# Fitting an antibody to an EthD domain

A glutamate sits beside an oppositely charged arginine on a helix of the target, an EthD domain-containing protein from Rhodobacterales.

Target sequence: MFVRCAFFKGKIKDGMEADFHIHWRENLLPLWSAFPNLQELRVMREVESDDPDSPFPLVMAMKFKTRDDIEEALNSPTRWQSKEVSKRLFDMFDGHVIHTVFAADQFDPM

Starting antibody Fv: VH: EVQLVQSGAEVKKPGASVKVSCKASGYTDIYDIIHWVRQAPGQGLEWIGGIIFVNGRAKYRQKFQGRVTMTADTSTSTVYMELSSLRSEDTAVYYCARKPIVPLLVPGDGSNLVWGQGTLVTVSS VL: DVQVTQSPSSLSASVGDRVTITCRSSQSIDPYYAPKAFSWYLHKPGKAPQLLIYEASKRASGVPDRFSGSGSGTDFTLTISSLQPEDFATYYCMQGDFIVLTFGQGTKVEIK

Here is the predicted structure of the unmutated complex.
Amino acid sequence: MFVRCAFFKGKIKDGMEADFHIHWRENLLPLWSAFPNLQELRVMREVESDDPDSPFPLVMAMKFKTRDDIEEALNSPTRWQSKEVSKRLFDMFDGHVIHTVFAADQFDPM
Amino acid sequence: EVQLVQSGAEVKKPGASVKVSCKASGYTDIYDIIHWVRQAPGQGLEWIGGIIFVNGRAKYRQKFQGRVTMTADTSTSTVYMELSSLRSEDTAVYYCARKPIVPLLVPGDGSNLVWGQGTLVTVSS
Amino acid sequence: DVQVTQSPSSLSASVGDRVTITCRSSQSIDPYYAPKAFSWYLHKPGKAPQLLIYEASKRASGVPDRFSGSGSGTDFTLTISSLQPEDFATYYCMQGDFIVLTFGQGTKVEIK
């Protein structure tokens, strides 16, 4: 199983926190949810960190079965539209986005 | 201007299935969500589920899981809801409702549901 | 699952009365988004639901000034300041978060 994460590393511009979170929730969430082959989507907002110098106000995680499934999703019209819609999100954000693909194992707790 | 036109009234026997259509006319975004909501006589509005038009990914209220299937045909701009193993309590007016997705180039306004005219489904022996 | 509790379930009122209807959500979905997720509908038999209030407090196009909405967090209110003959109907609140919609049970407003 593979998880592609987008780490928003930086800071939401002062006074734009609400607009930032409203924009992805209204306009990006439907697009992200429509990626081909997507099995699970998590959008996580930071509430605390033990490292005040490296905040992650938003992390998005997309679960896929195979790496080929990720490549198909990234080459889709849906992905291209999500990049265009994301431009307004980046206008409210001082930082950059790190994309990382993890090979992941899932375990049920005992 | 988008309008949702539903298929006509249906009369069914218990144990049968019904398939209601909802056709969008006018401009629609393929990422729109189409919801199905029903109202039984003397009851309130009840959400059944929703489907993302472009990929057919659907979520159903748990009460309907296993009996309802929603599908989308992008070539005809039509969404279908099929409800199986019908019971008398499934007698209701069934509505489709569209939630449009606001693209980045249109500043975020509160998008509101656009409703179809309703389809009466009667389940009787 | 989110539950939305609406009260009262019914009320009797006269033309000119002030009417207040409340909804409580079992949980707030997102402190930045909660008001934007909340709306009020009017429903009459044989017609599709009609949007009255969206984003907790904004009147939909063509909705008279006597309708107002307020609220935040989990508690939301619809007020009709002076009830008119056409306002005798059933009113629903709705919380909509992405693909999931949750309606309140409805409030039937009847002529006294």
């Amino acid at each position: 199983m593979f998880v592609r994460c987008a780490f928003f590393k930086g800071k939401i511009k002062d006074g734009m926190e609400a607009d930032f979170h409203i924009h992805w929730r209204e306009n990006l969430l439907p697009l992200w949810s429509a990626f081909p082959n997507l099995q699970e989507l998590r959008v996580m907002r930071e509430v605390e960190s033990d490292d005040p110098d490296s905040p992650f106000p938003l992390v998005m995680a997309m679960k896929f079965k195979t790496r080929d499934d990720i490549e198909e999703a990234l080459n889709s019209p849906t992905r291209w539209q999500s990049k265009e819609v994301s431009k307004r999100l980046f206008d409210m954000f001082d930082g950059h986005v790190i994309h990382t693909v993890f090979a992941a194992d899932q375990f049920d707790p005992m | 201007e988008v309008q949702l036109v539903q298929s006509g009234a249906e009369v069914k026997k218990p144990g049968a299935s019904v398939k209601v259509s909802c056709k969008a006319s006018g401009y629609t975004d393929i990422y729109d969500i189409i919801h199905w909501v029903r109202q039984a006589p003397g009851q309130g509005l009840e959400w059944i589920g929703g489907i993302i038009f472009v990929n057919g990914r659907a979520k159903y209220r748990q009460k309907f899981q296993g009996r309802v299937t929603m599908t989308a045909d992008t070539s005809t701009s039509t969404v279908y809801m099929e409800l199986s193993s019908l019971r008398s309590e499934d007698t209701a007016v069934y509505y489709c409702a569209r939630k449009p997705i606001v693209p980045l180039l249109v500043p975020g306004d509160g998008s509101n549901l656009v409703w179809g005219q309703g389809t009466l489904v009667t389940v009787s022996s | 699952d989110v539950q939305v509790t609406q009260s009262p379930s019914s009320l009797s009122a006269s033309v000119g009365d002030r009417v207040t209807i409340t909804c409580r959500s079992s949980q707030s979905i997102d402190p930045y988004y909660a008001p934007k997720a909340f709306s009020w509908y009017l429903h009459k038999p044989g017609k599709a639901p009609q949007l009255l209030i969206y984003e907790a407090s904004k009147r939909a196009s063509g909705v008279p000034d006597r309708f107002s909405g307020s609220g935040s967090g989990t508690d939301f209110t619809l007020t009709i300041s002076s009830l008119q003959p056409e306002d005798f109907a059933t009113y629903y609140c709705m919380q909509g978060d992405f693909i999931v919609l949750t309606f309140g049970q409805g409030t039937k407003v009847e002529i006294k």

All structures and outcomes here are a model's predictions, plausible but untested by experiment. Numbering is sequential along each chain. Antibody residues are marked heavy or light; the rest are the target's. Each trial modifies the best design so far, called the parent.

## The helical face and its neighbouring loop

Trial 1. Heavy Tyr31 contacts Leu31 and Ala34 and hydrogen-bonds to Thr78 and Gln81, heavy Ile101 rests on Pro30, and light Gly96 has no lasting contact. What do heavy Tyr31→Phe, heavy Ile101→Leu and light Gly96→Pro do?

Result: The rank is about level, so the parent stays. Without a hydroxyl, heavy Phe31 loses the hydrogen bonds, while heavy Leu101 still meets Pro30. New packing of heavy Val102 against Asn27 may compensate.

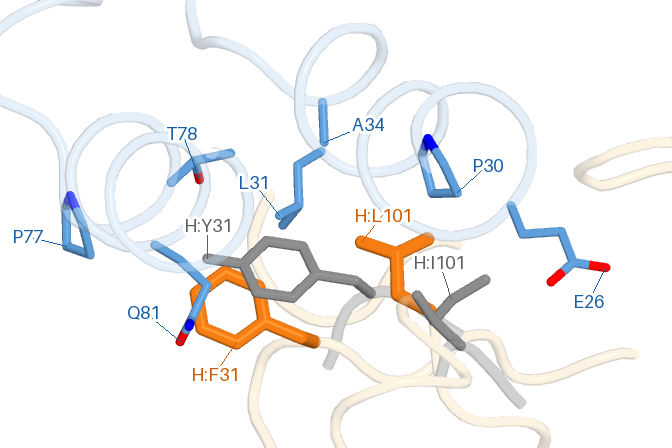
Heavy Tyr31→Phe and Ile101→Leu (old gray, new orange) with target Pro30, Thr78 and Gln81 (blue). Throughout, dashed lines are the polar contacts of just the one model drawn; the discussion ignores those that don't recur across predictions.

Trial 2. Heavy Ile52 contacts Ser33, heavy Asn55 grazes Ser33 and Ala34, light Tyr33 covers Arg25 and Glu26, and light Asp97 salt-bridges Arg25. What follows from heavy Ile52→Asn and Asn55→Leu with light Tyr33→Gln and Asp97→Glu?

Result: The variant ranks far lower and cannot be placed reliably. Disturbing the partners of Arg25 is one possible cause.

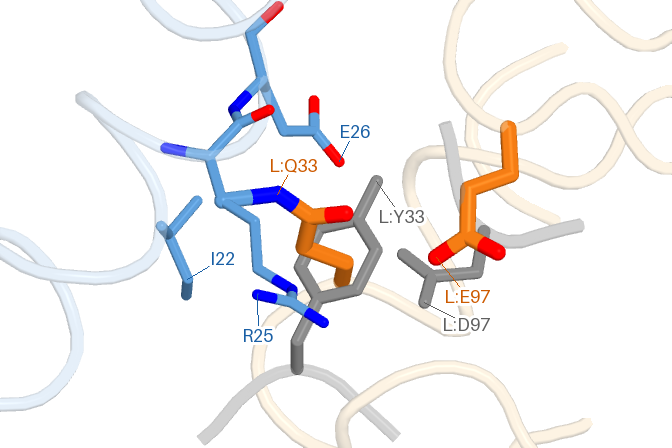
Light Tyr33→Gln and Asp97→Glu with target Arg25 and Glu26.

Trial 3. Heavy Ile52 meets Ser33, heavy Arg57 hydrogen-bonds to Leu38's backbone, heavy Leu104 lies against Val85 and Arg88, and heavy Pro107 lacks a stable partner. How do heavy Ile52→Val, Arg57→Leu, Leu104→Phe and Pro107→Val fare?

Result: The ranking hardly moves, and the parent is kept. The Leu38 bond and Arg88 contact go, perhaps offset by heavy Val52 reaching Ala34 and heavy Asn55 bonding to Phe35's backbone.

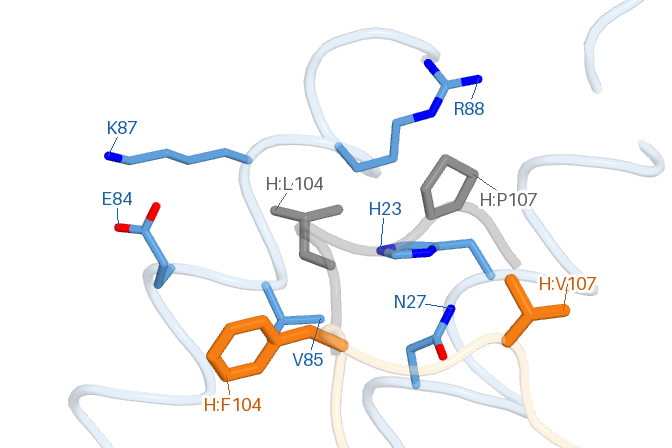
Heavy Leu104→Phe and Pro107→Val with target Val85 and Arg88.

## Around Arg25 and Glu26

Trial 4. Heavy Ile101 touches Pro30, light Tyr33 covers Arg25 and Glu26, and light Lys36 contacts Ile22 and salt-bridges Glu26. What about heavy Ile101→Val with light Tyr33→Leu and Lys36→Arg?

Result: This is a far poorer predicted binder, with no dependable pose. Since arginine preserves the charge, side-chain shape or the lost aromatic ring may be responsible.

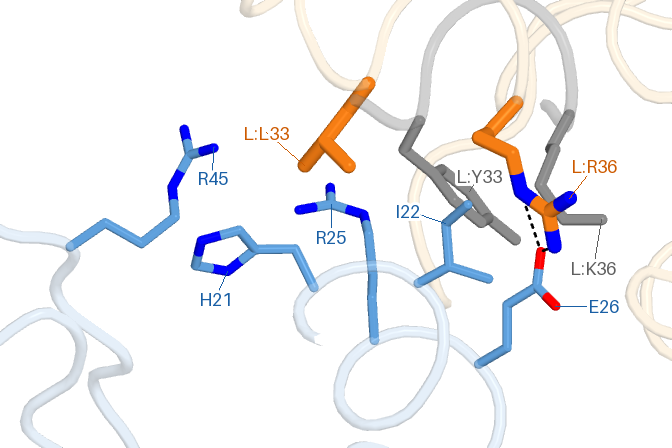
Light Tyr33→Leu and Lys36→Arg with target Ile22, Arg25 and Glu26.

Trial 5. Heavy Tyr31 bonds to Thr78 and Gln81, heavy Asn55 skims Ser33 and Ala34, and light Tyr33 lies over Arg25 and Glu26. What happens with heavy Tyr31→Thr, heavy Asn55→Glu and light Tyr33→Asn?

Result: It ranks far worse, and its placement is uncertain. Small polar side chains probably cannot replace the broad packing surfaces of the rings.

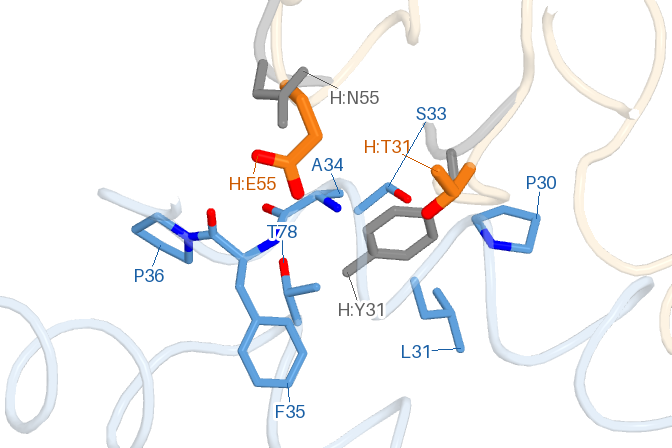
Heavy Tyr31→Thr and Asn55→Glu, laid onto the parent's pose, with target Leu31, Ala34 and Thr78.

Trial 6. Light Asp30 salt-bridges Arg25 and Arg45, light Lys36 pairs with Glu26, and light Phe98 covers Leu29, Pro30 and Ser33. Where do light Asp30→Gln, Lys36→Tyr and Phe98→Tyr lead?

Result: The design ranks lower, without a trustworthy pose. Neutral replacements cannot form those salt bridges, which may explain the drop.

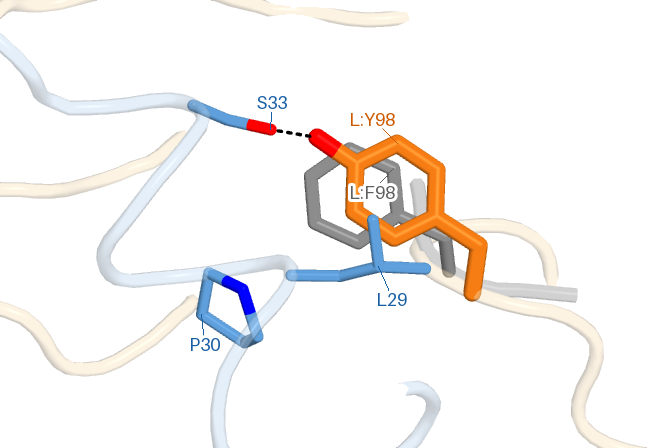
Light Phe98→Tyr with target Leu29, Pro30 and Ser33.

## Heavy CDR3 and its neighbours

Trial 7. Heavy Tyr31 bonds to Thr78 and Gln81, heavy Ile101 meets Pro30, light Ile29 brushes Arg25, and light Ile99 has no lasting contact. What if heavy Tyr31→Phe and Ile101→Leu accompany light Ile29→Leu and Ile99→Pro?

Result: The modelled interface improves greatly, and this becomes the parent. Heavy Phe31 contacts Pro77 and Gln81, and heavy Leu101 spans hydrophobic Pro30 and Leu31. Trial 1 shared these heavy changes, so the difference lies in the light chain. Its new residues gain no contacts but may shape the loops.

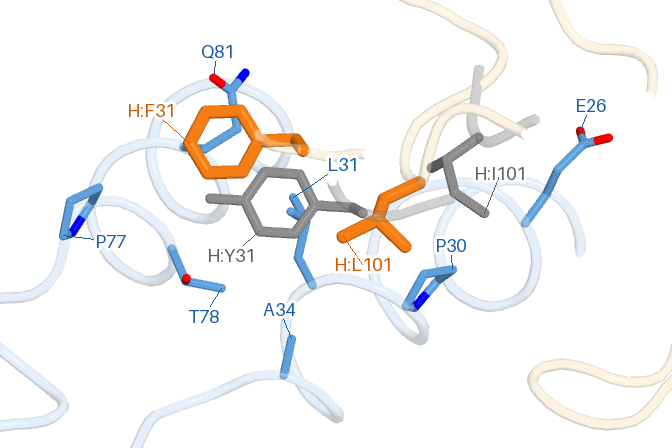
Heavy Tyr31→Phe and Ile101→Leu with target Pro30, Leu31, Pro77 and Gln81.

Trial 8. Heavy Asn55 now hydrogen-bonds to Ala34's backbone, and heavy Pro103 sits against Glu26 and Asn27. What do heavy Asn55→Asp and Pro103→Ala bring?

Result: The variant ranks far lower, with no reliable pose. Alanine may loosen the loop, and aspartate may sit poorly near backbone carbonyls.

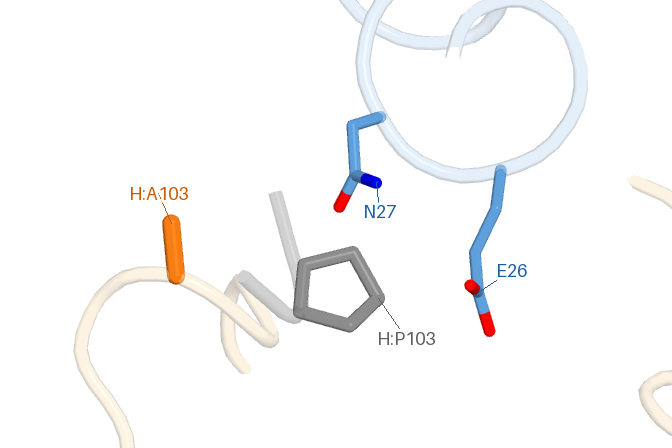
Heavy Pro103→Ala, laid onto the parent's pose, with target Glu26 and Asn27.

Trial 9. Heavy Leu101 spans Pro30 and Leu31, while light Lys36 touches Ile22 and salt-bridges Glu26. How do heavy Leu101→Ile and light Lys36→Tyr compare?

Result: The modelled interface deteriorates sharply. Heavy Ile101 keeps the same partners, but light Tyr36 retains only Ile22, making the lost salt bridge the likelier cause.

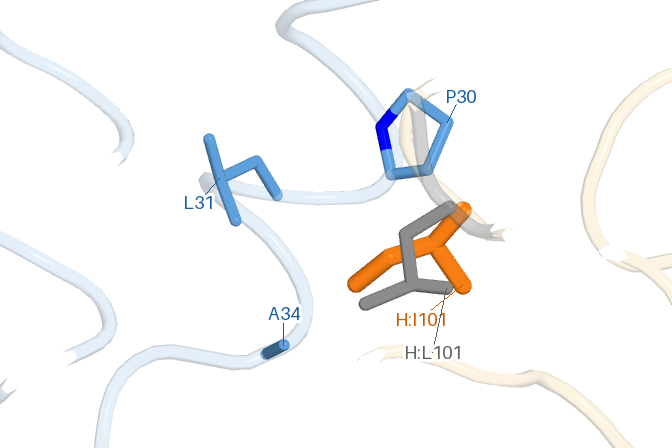
Heavy Leu101→Ile with target Pro30 and Leu31.

Trial 10. Heavy Val102 nestles among Asn27, Leu31 and Val85, and light Phe98 covers Pro30 and Ser33. What comes of heavy Val102→Pro and light Phe98→Pro?

Result: Predicted binding is much poorer and the pose unresolved. The prolines may distort their loops, besides removing an aromatic surface.

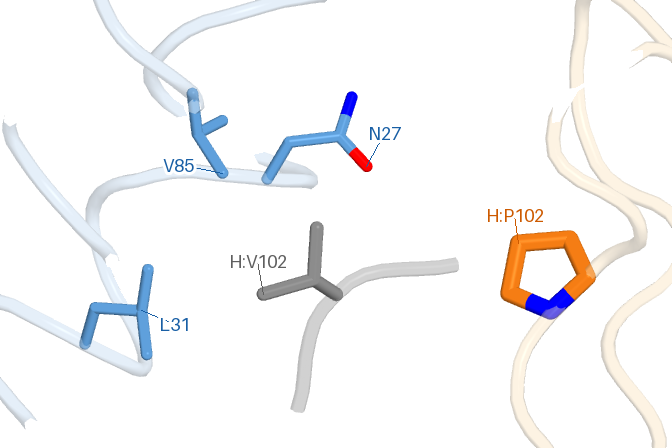
Heavy Val102→Pro, laid onto the parent's pose, with target Asn27, Leu31 and Val85.

Trial 11. Heavy Phe31 meets Pro77 and Gln81, heavy Leu101 spans Pro30 and Leu31, and light Tyr33 covers Arg25 and Glu26. What about heavy Phe31→Leu, heavy Leu101→Ile and light Tyr33→Pro?

Result: It ranks worse. The antibody shifts, leaving light Pro33 just brushing Arg45. A new salt bridge from heavy Lys99 to Glu26 apparently cannot repay the lost packing.

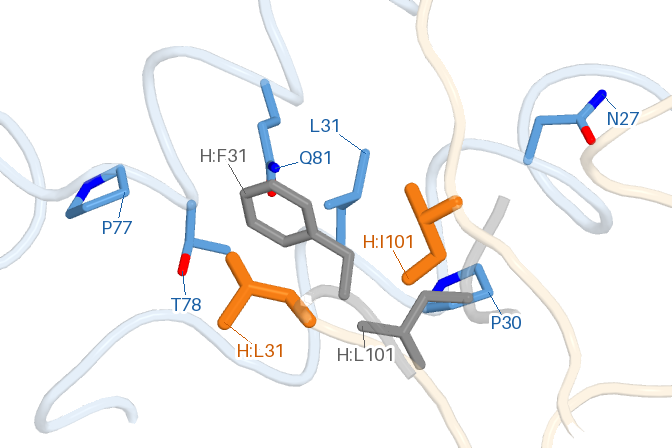
Heavy Phe31→Leu and Leu101→Ile with target Leu31, Thr78 and Gln81.

## Heavy CDR2 and the light-chain loops

Trial 12. Heavy Asn55 and heavy Arg57 bond to the backbones of Ala34 and Leu38 respectively, and light Tyr32 contacts Ala18, His21 and Ile22. How do heavy Asn55→Val, heavy Arg57→Met and light Tyr32→Ser fare?

Result: This better predicted binder becomes the parent. Heavy Val55 grazes Ala34 and Thr78, heavy Met57 rests on Ala34, and light Ser32 keeps Ile22. The contacts, mostly losses, do not explain the gain.

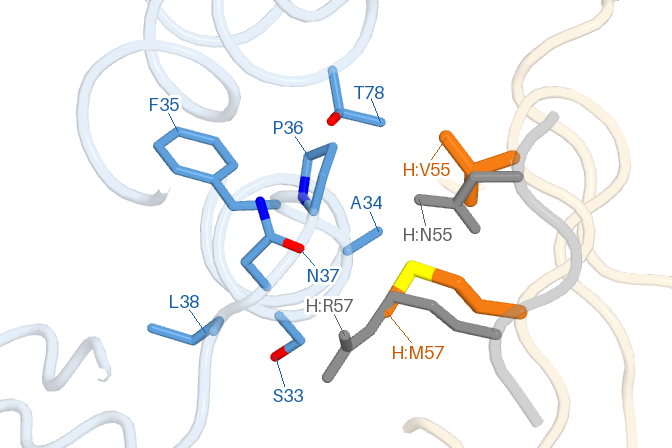
Heavy Asn55→Val and Arg57→Met with target Ala34, Leu38 and Thr78.

Trial 13. Heavy Val55 skims Ala34 and Thr78, light Asp30 salt-bridges Arg45, and light Phe98 covers Pro30 and Ser33. What follows from heavy Val55→Gln with light Asp30→Trp and Phe98→Asn?

Result: The design ranks lower. Heavy Gln55 hydrogen-bonds to Thr78, and light Trp30 spreads across His21, Trp24, Arg25 and Arg45, but light Asn98 holds only Pro30. Losing the salt bridge and phenyl ring may outweigh these additions.

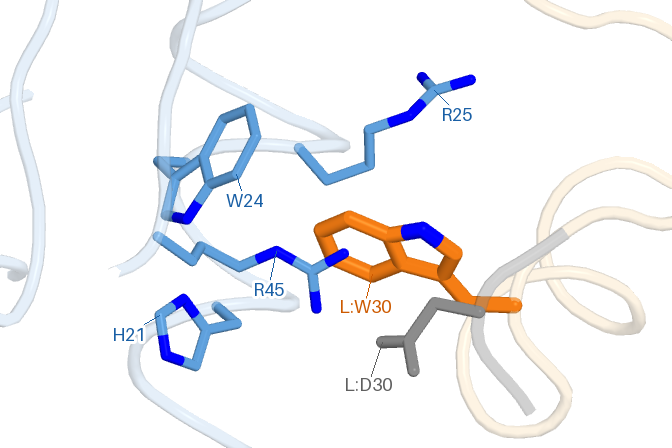
Light Asp30→Trp with target His21, Trp24, Arg25 and Arg45.

Trial 14. Heavy Met57 rests on Ala34, and light Phe98 on Pro30 and Ser33. What do heavy Met57→Arg and light Phe98→Trp do?

Result: The variant ranks higher, and both changes are kept. Heavy Arg57 hydrogen-bonds to the backbones of Ser33 and Phe35, while light Trp98 adds Leu29 packing and a hydrogen bond to Ser33. Either new donor, or the larger ring, could account for it.

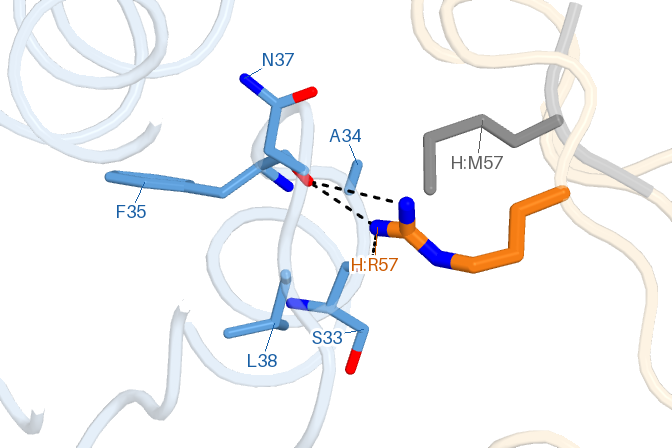
Heavy Met57→Arg with target Ser33, Ala34 and Phe35.

## The whole interface

Trial 14 gives the best design, ranking far above the start with a confidently modelled interface. It carries heavy Tyr31→Phe, Asn55→Val and Ile101→Leu, and light Ile29→Leu, Tyr32→Ser, Phe98→Trp and Ile99→Pro.

Final sequence: VH: EVQLVQSGAEVKKPGASVKVSCKASGYTDIFDIIHWVRQAPGQGLEWIGGIIFVVGRAKYRQKFQGRVTMTADTSTSTVYMELSSLRSEDTAVYYCARKPLVPLLVPGDGSNLVWGQGTLVTVSS VL: DVQVTQSPSSLSASVGDRVTITCRSSQSLDPSYAPKAFSWYLHKPGKAPQLLIYEASKRASGVPDRFSGSGSGTDFTLTISSLQPEDFATYYCMQGDWPVLTFGQGTKVEIK

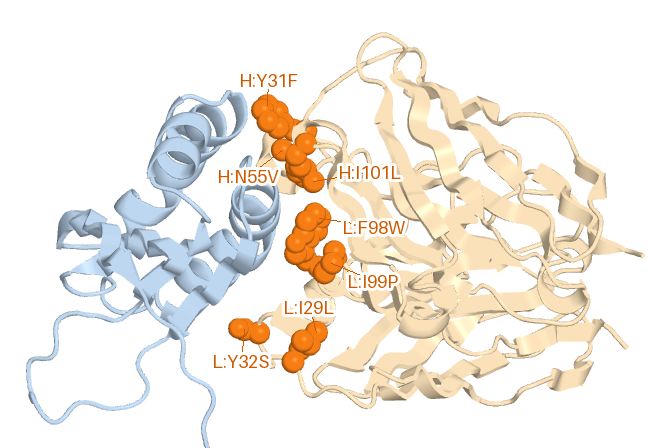
The final complex, target pale blue and antibody pale orange, with side chains that differ from the start as orange spheres.

The predictions favor a hydrophobic centre: heavy Leu101 on Pro30, heavy Val102, Pro103 and Leu104 around target Asn27, and heavy Phe31 between Leu31 and Gln81. The charged patch suits positive light Lys36 at Glu26, with acidic light Asp97 and aromatic light Tyr33 at Arg25. Near Ser33, they favor a large ring at light 98 and a hydrogen-bond donor at heavy 57.

They disfavor replacing light Tyr33 or light Lys36, removing the ring at light 98, disturbing heavy 102 and 103, and placing an acid at heavy 55. Because changes always come in groups, each preference remains an inference.